# Reshaping a minibinder against a bacterial FCP1 homology domain

The binder covers a surface made mostly of loops on a bacterial FCP1 homology domain-containing protein. Acidic side chains lie there alongside aromatic rings, leucines and a few positive charges.

Target sequence: MKLYLDIDGVLLTSRQTKAAENVEELIIFAVQNFDCYWLTTHCKGNARQALNYLKNYFPINIVDVLRKVKATNWDTLKTEGIDFSSNFIWLEDYPLNAEKLVLKKNKSLNNLIEINLNQEHELLNIVKKLKILINEQHLKLI

Starting binder, a helical design of 66 residues: SALRARVRRVAELLLDEFEDAAGEGNKHKMQKILDRFLYFMSRVAGIAPEFLEKQKKKMEKIIAEN

Predicted structure:
């Protein structure tokens, strides 16, 4: 299953930019269990750009885990970088209305998980949701 | 030209989304849309840097006043 990751408002807080609470647990779990891709203005075709930015906020062991996250190419809408032929999840705090319309047209609006870092334990709850989705995908093989 | 028409449509889309976020009083969303706008426009050939900087400052002022 592919996992598309935003940075701002998902891995880093928007106000006084810093590592989001419990972000290391999310990063480790995501990279271990999903085929991870950047969907961020910090990466267009060059994952090194995203890592160089994140070095300012994360310890080296977490940056090393993130080296497995792949680049995407998109121009106007982040949905341009999504492979709609694959099963995927997208973690994003503020998708554009235009992006939500593309997801709806592709019957993929439920593949979007909107992140609100102001919610208590937000990223731990996201890890729980992702664990459920992996378990459900495993059961479909039966 | 087809290219300039596309650039205009994209700029209008992003500015409409920015206005919608301003109507909601959502400064964080407004900032993310500004980041998308600057990201897109900085890659358009023939855009004057002075125009982009003027537009950036205008939108930043709107965010600050919200």
């Amino acid at each position: 299953m592919k996992l598309y990751l935003d940075i701002d408002g998902v891995l880093l807080t928007s106000r006084q930019t810093k590592a989001a609470e419990n972000v290391e647990e999310l990063i480790i779990f995501a990279v271990q269990n999903f085929d991870c891709y950047w969907l961020t203005t910090h990466c267009k075709g060059n994952a090194r750009q995203a890592l160089n930015y994140l070095k300012n906020y994360f310890p080296i062991n977490i940056v090393d885990v993130l080296r497995k996250v792949k680049a995407t190419n998109w121009d106007t809408l982040k949905t341009e970088g999504i492979d709609f032929s694959s099963n995927f999840i997208w973690l994003e705090d503020y998708p554009l209305n235009a992006e939500k319309l593309v997801l709806k047209k592709n019957k993929s609006l439920n593949n979007l998980i909107e992140i609100n870092l102001n919610q208590e334990h937000e990223l731990l709850n996201i890890v729980k949701k992702l664990k459920i989705l992996i378990n459900e995908q495993h059961l479909k093989l039966i | 030209s087809a290219l300039r028409a596309r650039v205009r449509r994209v700029a209008e889309l992003l500015l409409d989304e920015f206005e919608d976020a301003a109507g909601e009083g959502n400064k964080h969303k407004m900032q993310k849309i500004l980041d998308r706008f600057l990201y897109f426009m900085s890659r358009v050939a023939g855009i004057a840097p002075e125009f982009l900087e003027k537009q950036k400052k205008k939108m930043e002022k709107i965010i600050a006043e919200n």

All structures and outcomes here are model predictions, so experiments could tell a different story. Each step alters the running best, initially the starting binder.

## L to K at position 14

What does a lysine do at this spot in the binder's first helix?

The design ranks far worse. The leucine only grazes target L96, and with lysine the binder has no reliably predicted placement. So slight a contact explains little, though the leucine may support the binder's own fold.

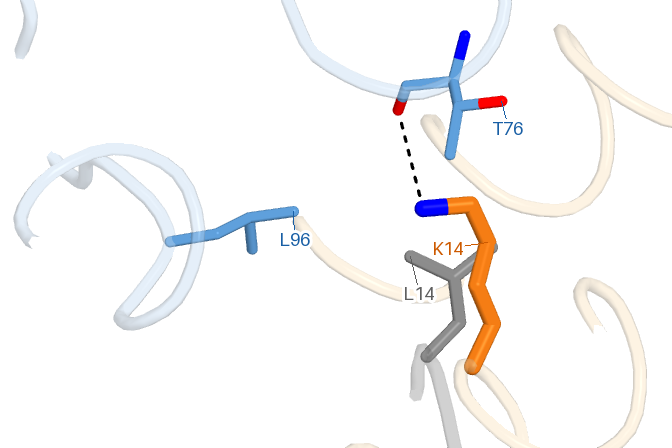
L to K at position 14, with the old side chain gray, the new one orange, and target T76 and L96 blue. In every panel, a dashed line is a polar contact in that particular model; the discussion ignores those that don't recur across predictions.

## V to R at position 10 and Y to R at position 39

How do two new arginines fare?

They leave the rank about level and are not kept. Binder V10 rests against target T76, whereas R10 reaches target W74 and L96 and pairs with E99. Position 39 leaves target T41, K44 and W74 for a salt bridge with D8. The binder sits differently, exchanging contacts for no evident gain.

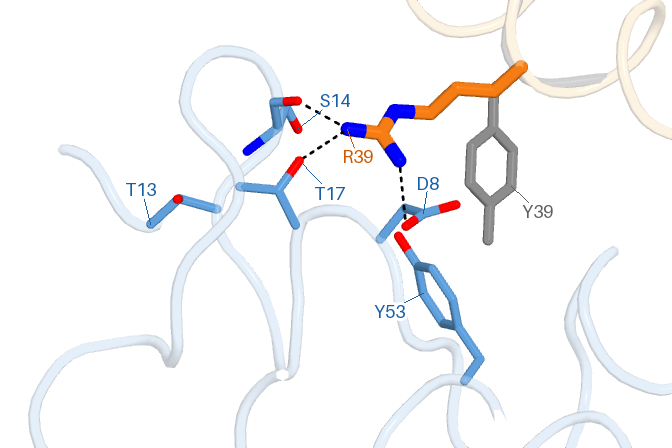
Y to R at position 39 near target D8, S14 and T17, with the old binder overlaid on the new pose.

## R to Q at position 36 and P to Y at position 49

What follows from glutamine in the second helix and tyrosine in the third?

The rank hardly moves, so the starting binder stays. Position 36 swaps a salt bridge with target E99 for hydrogen bonds to E99 and the T76 backbone. Neither residue at position 49 contacts the target consistently.

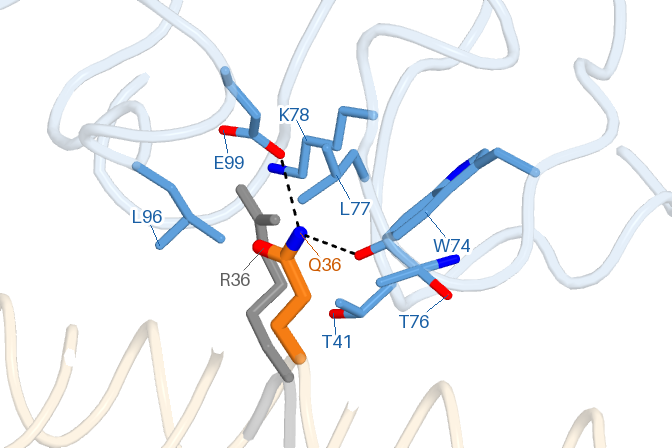
R to Q at position 36 among target W74, T76, K78, L96 and E99.

## R to Q at position 36

And the glutamine alone?

It ranks better and becomes the running best. The arginine pairs with target E99 but also brings positive charge near target K78. Neutral glutamine plausibly relieves that repulsion while still lying against target W74 and L96 and hydrogen bonding to E99 and the T76 backbone. Binder S42 also gains a hydrogen bond to target K44. The change at position 49 apparently cancels this benefit, for reasons the contacts do not show.

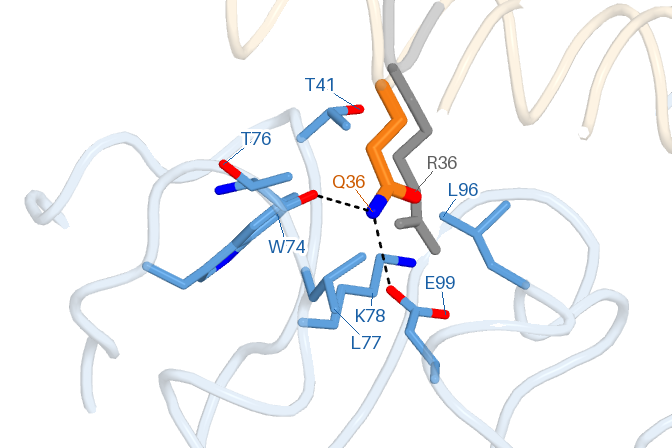
R to Q at position 36 beside target W74, T76, K78, L96 and E99.

## Q to D at position 36

How does an acid fare in the same place?

It ranks far worse, with no dependable pose. Aspartate is probably too short for glutamine's hydrogen bonds, and its charge may repel target E99.

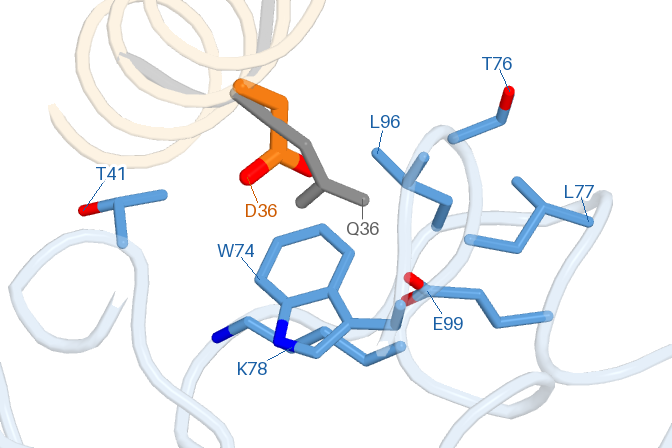
Q to D at position 36, overlaid on the earlier pose near target T76, K78 and E99.

## E to Q at position 17 and Q to F at position 36

What if one site loses its charge and another gains a ring?

The pair ranks far worse, and the binder's placement becomes uncertain. Binder E17 hydrogen bonds to the backbone of target N97 and A98, which glutamine may do less well. Phenylalanine cannot supply the side-chain hydrogen bonds of binder Q36. Either change could be responsible.

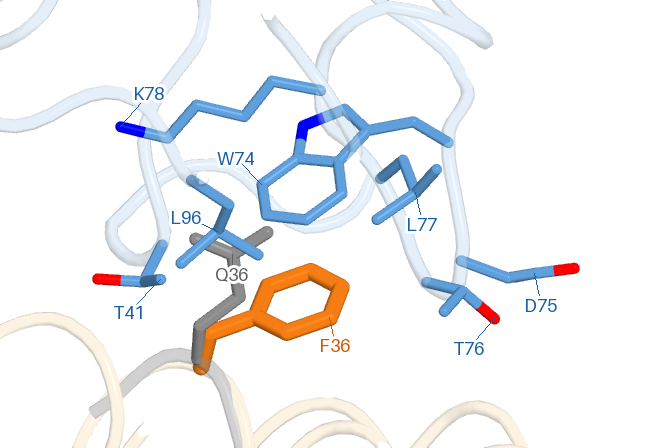
Q to F at position 36, overlaid on the earlier pose near target W74, T76 and L96.

## N to F at position 26 and F to Y at position 40

What comes of a ring in the binder's loop and a hydroxyl on its second helix?

This variant ranks far worse. Beforehand, binder N26 leans on target Y94 and binder F40 brushes target D75 and T76. Afterward no arrangement is trustworthy, and the two effects cannot be separated.

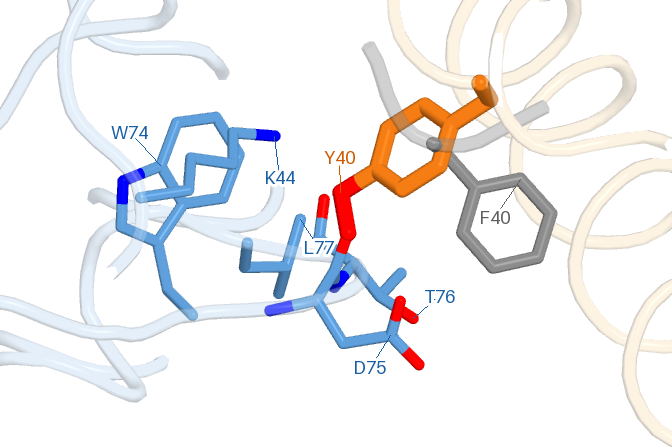
F to Y at position 40 near target W74, D75 and T76.

## K to N at position 32

What happens when a short amide replaces this lysine?

The result ranks far worse and lacks a settled pose. The lysine forms salt bridges with target D6, E92 and D93 and hydrogen bonds to the D8 backbone. Asparagine has neither the charge nor the reach that this acidic cluster seems to need.

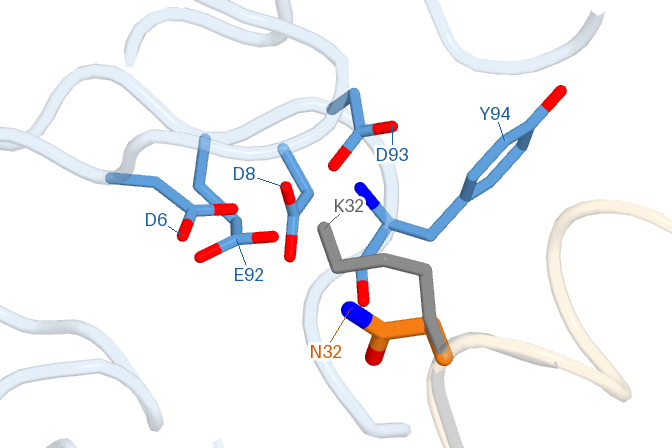
K to N at position 32, overlaid on the earlier pose near target D6, D8, E92 and D93.

## V to K at position 10

How does lysine compare with valine here?

Lysine ranks better and joins Q36 in the running best. Both residues touch target T76, but now binder L14 also meets that threonine, and binder F40 settles against target D75 and T76. Binder H28 and S42 lose their contacts with target S14 and K44, respectively. A closer fit along the target loop may explain the gain.

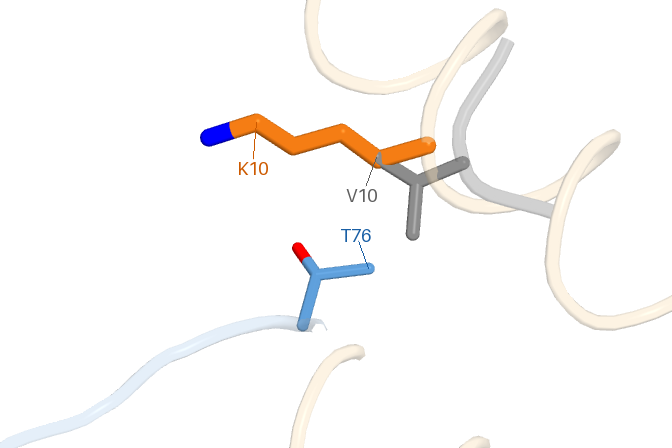
V to K at position 10 beside target T76.

## D to P at position 35

What does proline do within the second helix?

It ranks far worse, leaving no convincing pose. The aspartate sits near the like charge of target D8, but any relief from removing it is probably outweighed by proline's tendency to break helices.

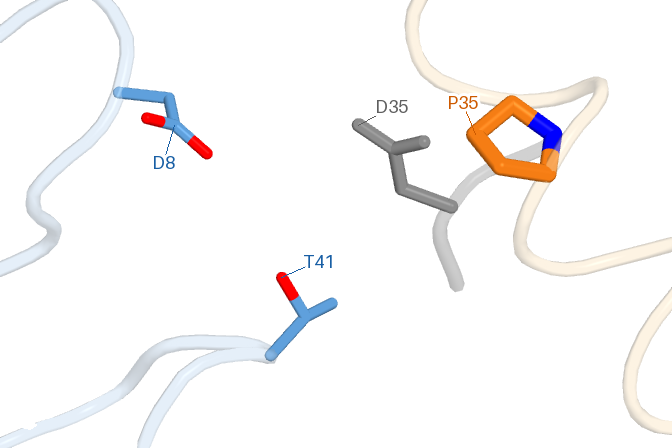
D to P at position 35 near target D8 and T41.

## Y to F at position 39

Does this tyrosine's hydroxyl matter?

Without it the design ranks about the same, and tyrosine stays. Phenylalanine gives up contact with target D75 and a hydrogen bond to the W74 backbone, yet still nestles against T41, K44 and W74. The ring appears to do most of the work.

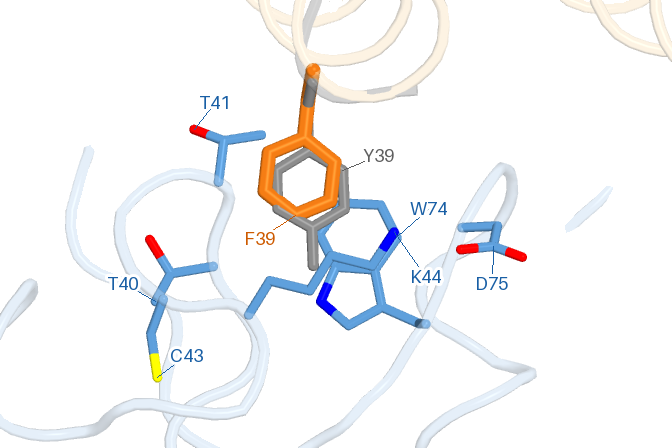
Y to F at position 39 among target T41, K44, W74 and D75.

## F to G at position 40

What if this side chain is removed altogether?

Glycine ranks worse. A backbone hydrogen bond to target D75 replaces the ring's contact with D75 and T76, and binder Q36 parts from target L96. Gains elsewhere seem not to offset the lost packing, and glycine may also loosen the helix.

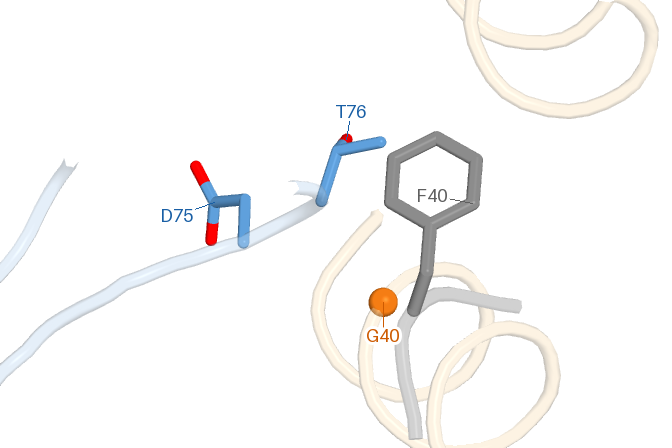
F to G at position 40 beside target D75 and T76.

## N to R at position 26 and R to D at position 43

How do an added charge and a reversed charge combine?

Together they rank far worse. Position 26 keeps only a glancing contact with target Y94, while position 43 switches its salt bridge from target D75 to K44. Binder F40 also loses target T76. A new salt bridge does not ensure a gain, though neither change can be blamed alone.

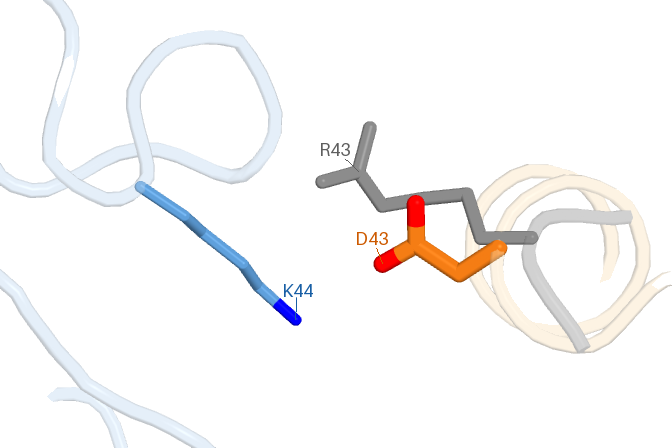
R to D at position 43 near target K44, with the old binder overlaid on the new pose.

## H to M at position 28 and F to M at position 40

What happens when methionines replace two rings?

The design ranks better, and both changes enter the running best. Position 28 still touches target Y94, and position 40 still covers target D75 and T76. The salt bridge to target D75 passes from binder R43 to binder K10, and binder S42 regains its hydrogen bond to target K44. Flexible side chains may permit this adjustment, but neither is tested alone.

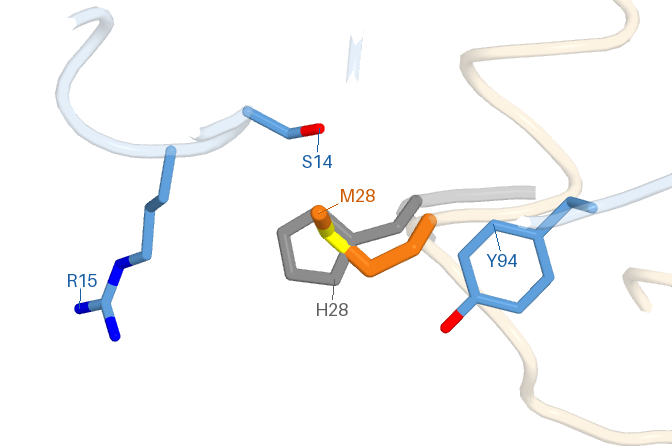
H to M at position 28 near target S14, R15 and Y94.

## M to Y at position 40 and R to K at position 43

How do tyrosine and lysine fare a helical turn apart?

They rank far worse. Position 40 leaves target D75 and T76 and merely skims K44, while position 43 loses its hydrogen bond to target N73. Binder K10 also loses its salt bridge. Both variants with Y40 do poorly, which casts suspicion on it, but each carries a second change.

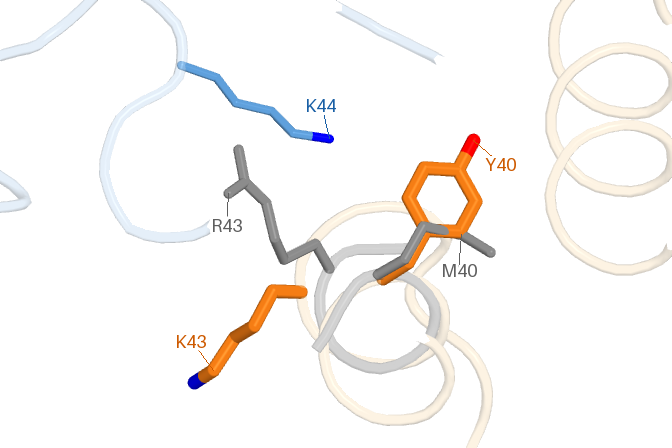
M to Y at position 40 and R to K at position 43 near target K44, with the old binder overlaid on the new pose.

## Y to F at position 39, alongside the methionines

Does the hydroxyl matter in this new setting?

The rank is essentially unchanged, so tyrosine remains. Hydrogen bonds to the backbone of target C43 and W74 disappear, as does contact with D75, but the ring stays against T41, K44 and W74. Again, packing seems to count most.

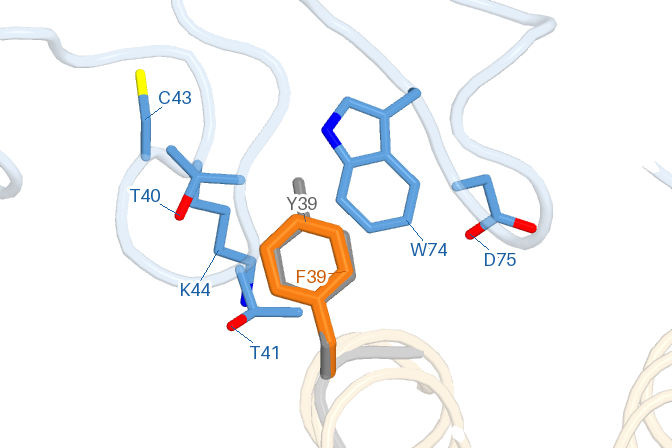
Y to F at position 39 among target T41, C43, K44 and W74.

## The overall best and what this target wants

The overall best ranks far better than the start and has a confidently predicted interface. It carries V to K at position 10, H to M at position 28, R to Q at position 36 and F to M at position 40.

Final binder: SALRARVRRKAELLLDEFEDAAGEGNKMKMQKILDQFLYMMSRVAGIAPEFLEKQKKKMEKIIAEN

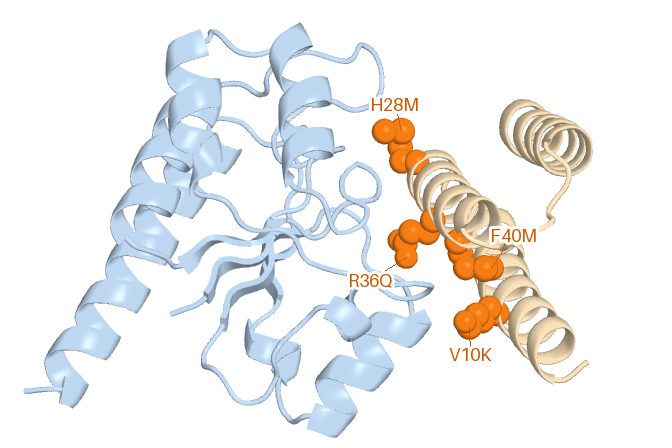
The final complex, with the target pale blue, the binder pale orange and the changed side chains as orange spheres.

The predictions favor a long positive side chain at binder position 32, reaching target D6, E92 and D93. At position 36 they favor a neutral hydrogen-bonding residue, glutamine, near the opposite charges of target K78 and E99. In this pose, either tyrosine or phenylalanine at position 39 serves against target T41, K44 and W74.

Around that core, they favor lysine at position 10 beside target D75 and T76 and, as a pair, methionines at position 40 on the same target loop and position 28 on target Y94. Binder L14 is worth keeping, as perhaps is binder E17 against the backbone of target N97 and A98.

The predictions argue against lysine at position 14, asparagine at 32, aspartate at 36, and the helix-weakening proline at 35 or glycine at 40. Phenylalanine at 36, tyrosine at 40 and replacements at 26 or 43 also call for caution, though that evidence comes only from paired changes.